Side-chain swaps in a nanobody against a PqqD family chaperone

The target was a PqqD family peptide modification chaperone from Terriglobus albidus, possibly just one domain of it: MFSAEGGSMSSDSMSPDSMSPDSMTPDSIPQMTPGYRLHPTQDVVLIPEGVLELSGPSRDILLEVDGRRTVREIVHNLAAKYEGADENEMLDDVVALLGRLAERGVLQG

The starting binder was a 117-residue nanobody: EVQLVESGGGLVQPGGSLRLSCVGSGRHRLFPPYGWYRQAPGQEPEFLARIDYRGDTDYADSVKGRFTISRDLAKSTVYLQMDYLKPEDTAVYYCNADDTFFDLDAWGQGTQVTVSS

Predicted structure:
Amino acid sequence: MFSAEGGSMSSDSMSPDSMSPDSMTPDSIPQMTPGYRLHPTQDVVLIPEGVLELSGPSRDILLEVDGRRTVREIVHNLAAKYEGADENEMLDDVVALLGRLAERGVLQG
Amino acid sequence: EVQLVESGGGLVQPGGSLRLSCVGSGRHRLFPPYGWYRQAPGQEPEFLARIDYRGDTDYADSVKGRFTISRDLAKSTVYLQMDYLKPEDTAVYYCNADDTFFDLDAWGQGTQVTVSS
């Protein structure tokens, strides 16, 4: 998707829509929503309404989520498990993944 | 999005070996699984092998024991080692990265493998 701005709209006033306290960043400290639990062996999150299916690396990443470490610290540990993995590329993908999980209500933040 | 470029195809005698390479560039290169497929003229694409970010592999029965998929994360490259090649292996070989989470269904342009005496 092409995105080009000929001028900044944020230069004249504060934009409340650009301030989202729930936006996932490398310095965020993600935490599972209370009552949501990662399944012990399967790629699902147990929720009050049933299950929420996970895809890709989501389960491995959620196993590291503890409400105490930043996303950057989580990624540092994950990258150490995979020889040759680029930590910065992994960080970008993990931030996006955790952000989507937060939008689905799986994480607070 | 990831962009994929295959190389390593060519003409080889029956019983010979080739190693194909698939170099990824762009975003979302790490977590999506990668696969190799082939297509002979007038046929549907055939799945050959897949590798995920953990290194876990899966193979079609038709190539199990002769083909080996591997991955070098530092080089962003996936390989297909093909041994004991047969004329029936003649096809265009394609690399693919497919992941619903990242809305990814990326294919290379393909590389020709011809097994002929």

The site on the target combined a hydrophobic patch (Pro57, Ile61, Met90, Val94, Leu97) with charged residues (Asp60, Glu89, Asp92, Asp93, Arg100) and a loop running from Tyr82 to Asp86. All structures and binding effects here were computed, and none was measured. Numbering is sequential along each chain. Each candidate was built on, and compared with, the best design so far, which I call the reference.

The first candidate combined H28F and F31L in CDR1. His28 had hydrogen-bonded to the target's Asp93, while Phe31 had lain against the target's Pro57, Ile61, Met90, Asp93 and Val94. The predicted change in binding was a decrease, so neither swap was kept. Phe28 touched Asp93 and Ala96 but bonded only through its backbone, and Leu31 reached just Pro57 and Asp93. Either the missing polar side chain or the thinner packing could have been responsible.

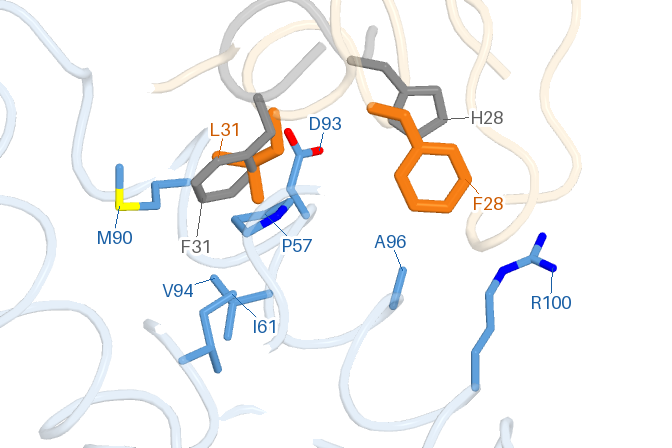
F31L and H28F near the target's Pro57, Met90, Asp93 and Ala96, with old side chains gray, new ones orange and target residues blue. Each close-up shows one of several predicted models, with close polar atoms joined by dashes; only those that persist from model to model count as bonds in the text.

Next came R29L in CDR1 with F101A in CDR3. Arg29 had formed a salt bridge with the target's Glu89. Phe101 had rested on the target's Leu97 and Arg100, with a backbone hydrogen bond to the latter. The pair sharply weakened predicted binding and was dropped. No reliable bound structure emerged. Removing a charge pair and a large hydrophobic group together may have cost too much, though their shares could not be separated.

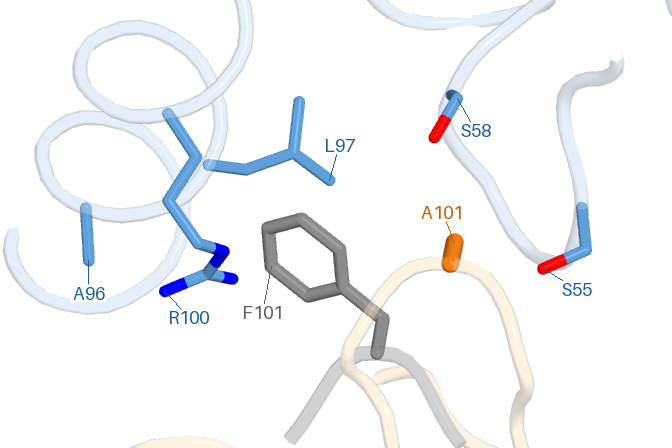
F101A beside the target's Ala96, Leu97 and Arg100.

R29H and F102V changed that same arginine and CDR3's Phe102, which had leaned on the target's Asp93. Computed affinity fell, and the reference stood. His29 hydrogen-bonded to the target's Glu89, Val102 only grazed its Arg100, and the binder's His28 traded its side-chain bond to Asp93 for a backbone one. Valine may have been too short, but it was not tried alone.

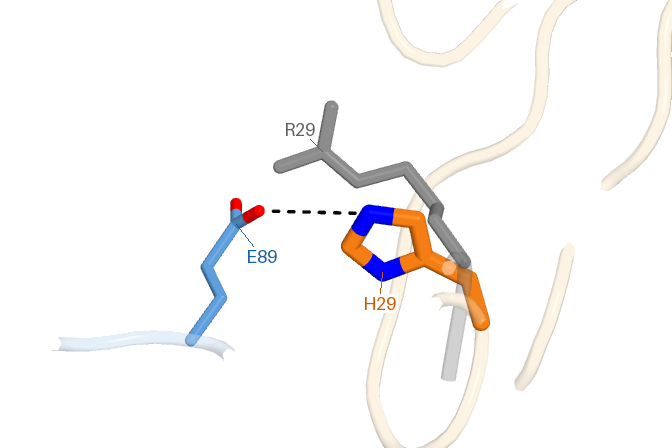
R29H beside the target's Glu89.

L30Y replaced a CDR1 leucine that had sat against the target's Met90. My read of the prediction was a probable loss in affinity, and leucine stayed. Tyr30 touched the target's Tyr82, Ala85 and Met90 and made a backbone bond to Asp93, while the binder's framework Leu73 lost contact with Ala85. The larger ring may have crowded out a useful neighbor.

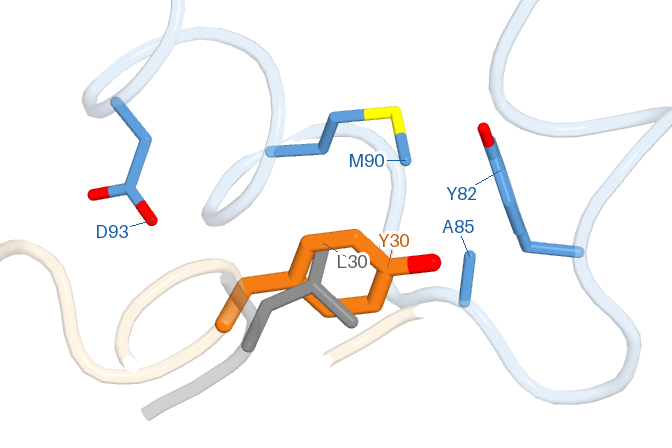
L30Y among the target's Tyr82, Ala85, Met90 and Asp93.

R29N changed only the arginine paired with the target's Glu89. Predicted binding showed no real change, so the reference was retained. Asn29 hydrogen-bonded to the same glutamate, suggesting that a neutral polar partner could stand in for the salt bridge.

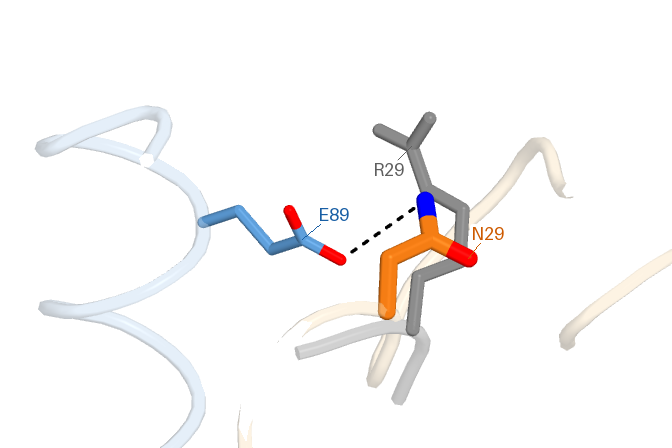
R29N beside the target's Glu89.

Another candidate paired R29K with F31L, changing both the partner of the target's Glu89 and the ring on its hydrophobic patch. This strengthened modelled binding and became the reference. Lys29 kept the salt bridge and also lay against Glu89. Leu31 touched the target's Asp93 and Val94, with a backbone bond to Asp93. Nearby, the binder's Arg27 gained a salt bridge to the target's Asp92, His28 settled against Asp93 and Leu30 reached Ala85, although Leu73 left Tyr82 and Phe101 left Leu97. CDR1 seemed to have seated better overall. Neither swap could take sole credit, and F31L had also been part of the losing pair with H28F.

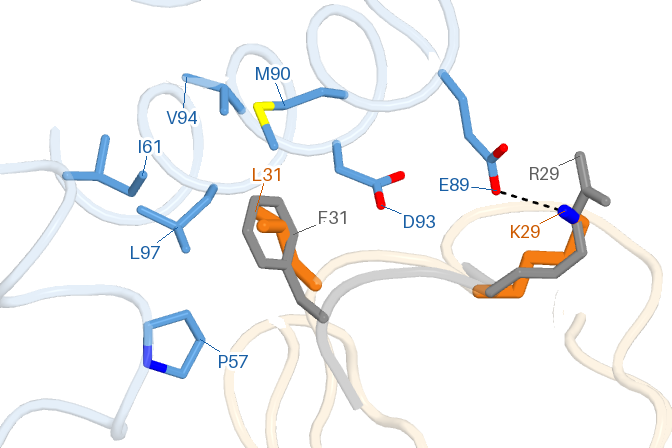
F31L and R29K near the target's Pro57, Glu89, Met90, Asp93 and Val94.

D99L replaced a CDR3 aspartate that had only brushed the target's Ser55 and Pro57. Predicted affinity rose, and the swap was carried forward. Leu99 itself held no lasting contact with the target. Instead, the binder's Leu31 picked up the target's Pro57 and its Pro33 met Gly56, while Phe101 lost the target's Leu54, Ser55 and Leu101. The binder's Asp52 also came close to the like-charged Asp60 of the target. These mixed changes did not clearly explain the gain. Shedding a negative charge near an acidic surface, or reshaping CDR3, might have helped.

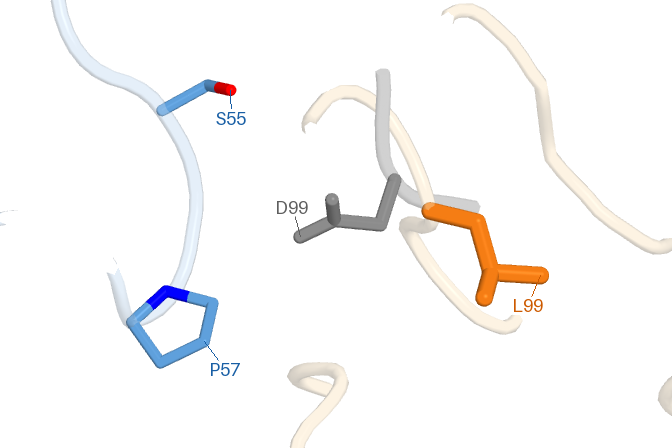
D99L near the target's Ser55 and Pro57.

Y53W enlarged a CDR2 residue that had nestled against the target's Pro57, Tyr82 and Met90. Going by the model, this was probably a loss in affinity, and it was discarded. Trp53 kept Tyr82 and Met90 and hydrogen-bonded to the target's Asp60, but gave up Pro57. The new bond apparently did not make up for a poorer fit against the proline.

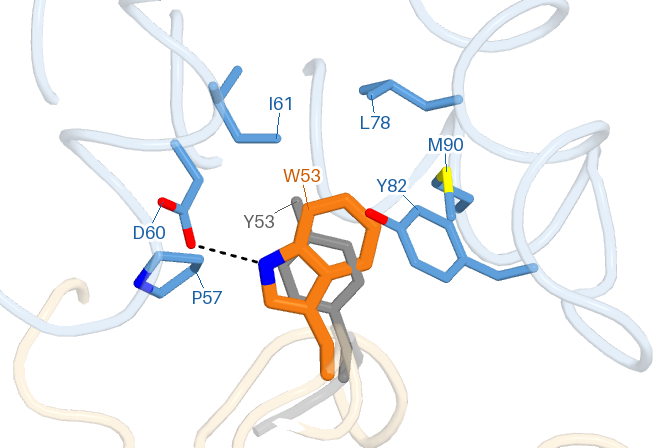
Y53W among the target's Pro57, Asp60, Tyr82 and Met90.

F102L replaced the CDR3 ring that by then rested on the target's Ala96 and Arg100. The computed effect on binding was an increase, making this the new reference. Leu102 kept the Ala96 contact and formed a backbone hydrogen bond to Arg100. A smaller, more flexible side chain may have let the main chain approach while still covering the alanine.

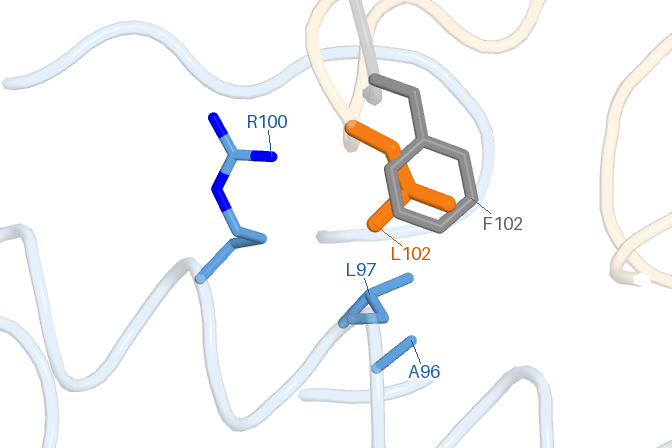
F102L beside the target's Ala96, Leu97 and Arg100.

H28K changed the CDR1 histidine that lay against the target's Asp92 and Asp93, bonding to Asp93 through both side chain and backbone. The swap greatly weakened predicted binding and was rejected. The model found no dependable bound arrangement. Lysine might seem a natural partner for aspartates, so I inferred that histidine's shape and hydrogen-bond geometry mattered more than positive charge.

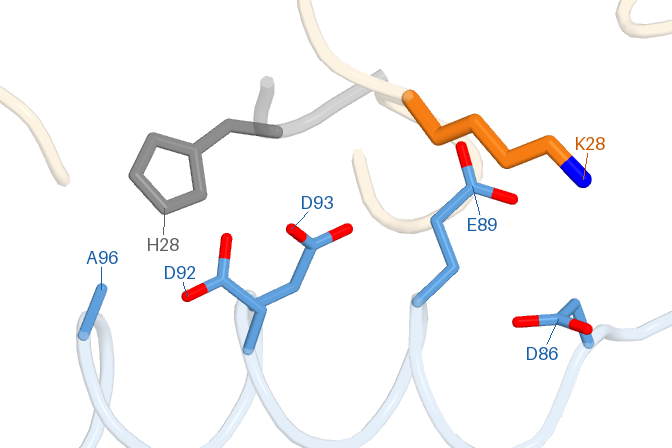
H28K, with the variant laid onto the earlier design's pose, near the target's Glu89, Asp92 and Asp93.

F101Y added a hydroxyl to a CDR3 residue that now touched the target's Pro57 and Leu97 and made a backbone bond to its Ser55. Modelled affinity stayed about where it was, and phenylalanine was kept. Tyr101 preserved those interactions, although the binder's His28 and Thr100 lost some packing. The ring seemed to do the work, with the hydroxyl finding no partner on the target.

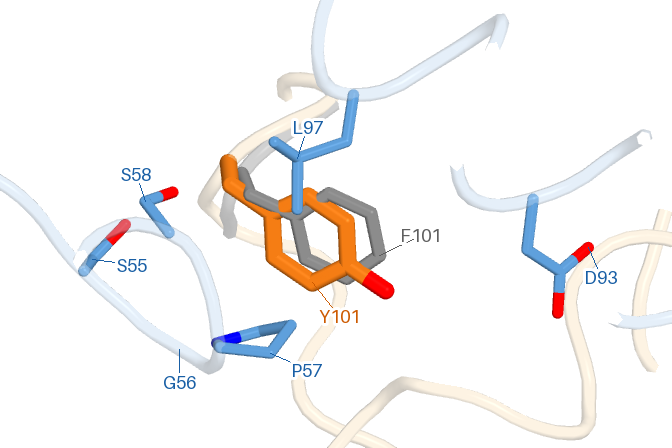
F101Y near the target's Ser55, Pro57 and Leu97.

L104H altered a CDR3 leucine that had no persistent contact with the target. I read the prediction as probably no real difference, and the reference stood. His104 found no steady partner either, which would explain why its polar ring added nothing.

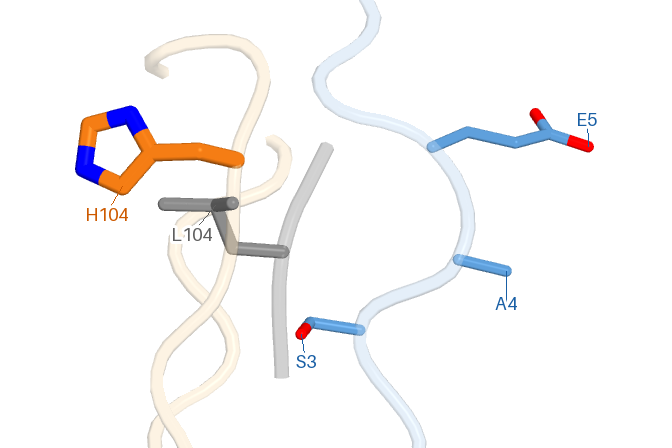
L104H with the target's Ser3, Ala4 and Glu5.

L104M put a more flexible hydrophobic chain at the same unengaged position. The predicted change in binding was essentially nil, so it was not adopted. Met104 likewise failed to settle on the target.

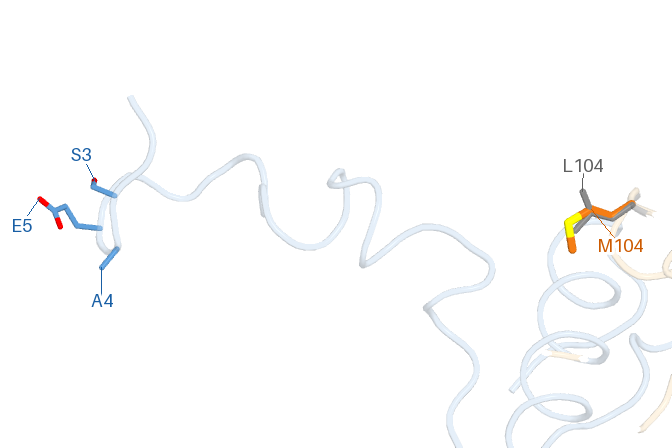
L104M with the target's Ser3, Ala4 and Glu5.

L104T exchanged that leucine for a small, polar, branched residue. It left computed binding about the same, and leucine remained. Thr104 made no stable contact, suggesting that hydrophobic bulk here contributed little.

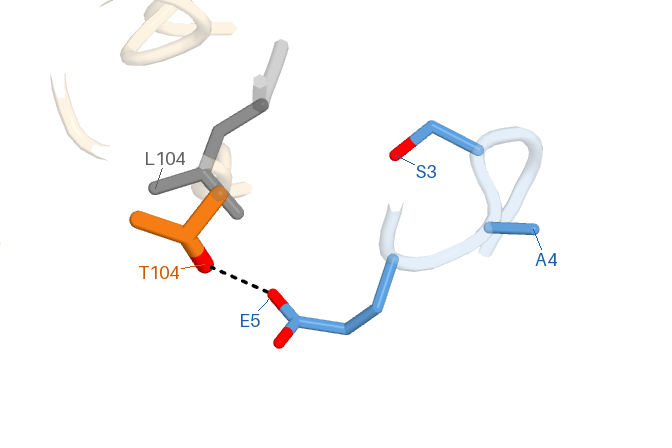
L104T with the target's Ser3, Ala4 and Glu5.

H28W returned to the histidine sitting on the target's Asp92 and Asp93. Predicted affinity fell steeply, and the swap was dropped. Trp28 kept the backbone bond to Asp93 and reached the target's Ala96 and Leu97, but lost the side-chain bond. The binder's Arg27 moved its salt bridge from Asp92 to Asp93, Lys29 stopped lying against Glu89, and Leu30 left Ala85. The bulky ring appeared to disturb much of CDR1. As with phenylalanine, extra nonpolar surface did not seem to replace histidine's fit to Asp93.

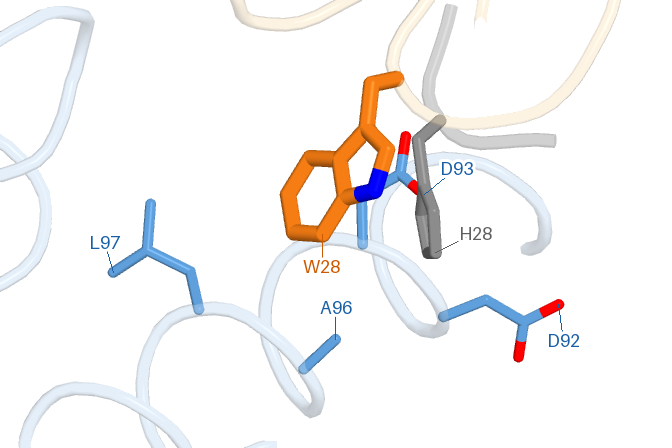
H28W near the target's Asp92, Asp93, Ala96 and Leu97.

L104R introduced a positive charge in place of the unengaged CDR3 leucine. My reading of the model was probably no meaningful change in affinity, so the reference held. Arg104 gained no regular partner, and the binder's His28 lost some packing on the target's Asp93. Position 104 seemed to lie outside the working interface.

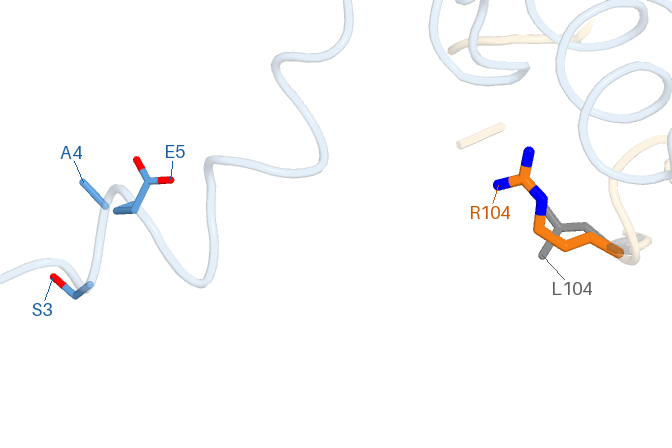
L104R with the target's Ser3, Ala4 and Glu5.

R27D came together with L102A. CDR1's Arg27 had formed the salt bridge to the target's Asp92, while Leu102 had covered the target's Ala96 and bonded to Arg100 through its backbone. The predicted result was a large decrease in binding, and both swaps were discarded. No trustworthy complex was obtained. Charge repulsion at one position and lost packing at the other were both plausible causes, but neither was isolated.

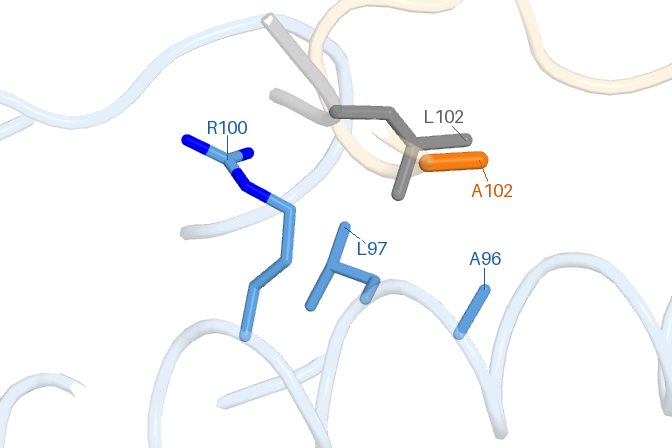
L102A beside the target's Ala96, Leu97 and Arg100.

The best design overall carried R29K, F31L, D99L and F102L. It was predicted to bind far better than the start, with a confidently modelled interface.

Its sequence was: EVQLVESGGGLVQPGGSLRLSCVGSGRHKLLPPYGWYRQAPGQEPEFLARIDYRGDTDYADSVKGRFTISRDLAKSTVYLQMDYLKPEDTAVYYCNADLTFLDLDAWGQGTQVTVSS

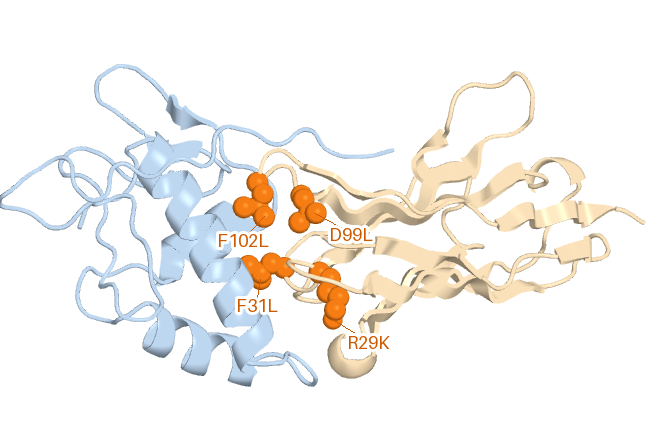
The whole final complex, with the target pale blue, the binder pale orange and side chains that differ from the start as orange spheres.

For this target, the predictions favored a CDR1 closely matched to the acidic helix. That meant arginine at binder position 27 facing the target's Asp92, histidine at 28 bonding to Asp93, and a hydrogen-bond donor at 29 for Glu89, with lysine in the best design. Leucines at 30 and 31 covered the target's Met90 and the surrounding patch, and their backbones also bonded to Asp93.

Around that core, the favored binder had Tyr53 on the target's Pro57, Tyr82 and Met90, Arg54 paired with its Asp60, and framework Leu73 and Ala74 against the loop at Gly84. In CDR3, the predictions favored leucine over aspartate at 99, accepted phenylalanine or tyrosine at 101 over the target's Pro57 and Leu97, and preferred leucine at 102 against Ala96. The binder's Asp103 paired with the target's Arg100, while position 104 tolerated everything tried.

The predictions argued against larger rings at binder positions 28, 30 and 53, and against lysine at 28 despite the nearby acids. They also disfavored stripping a CDR1 charge pair and a CDR3 hydrophobic side chain together.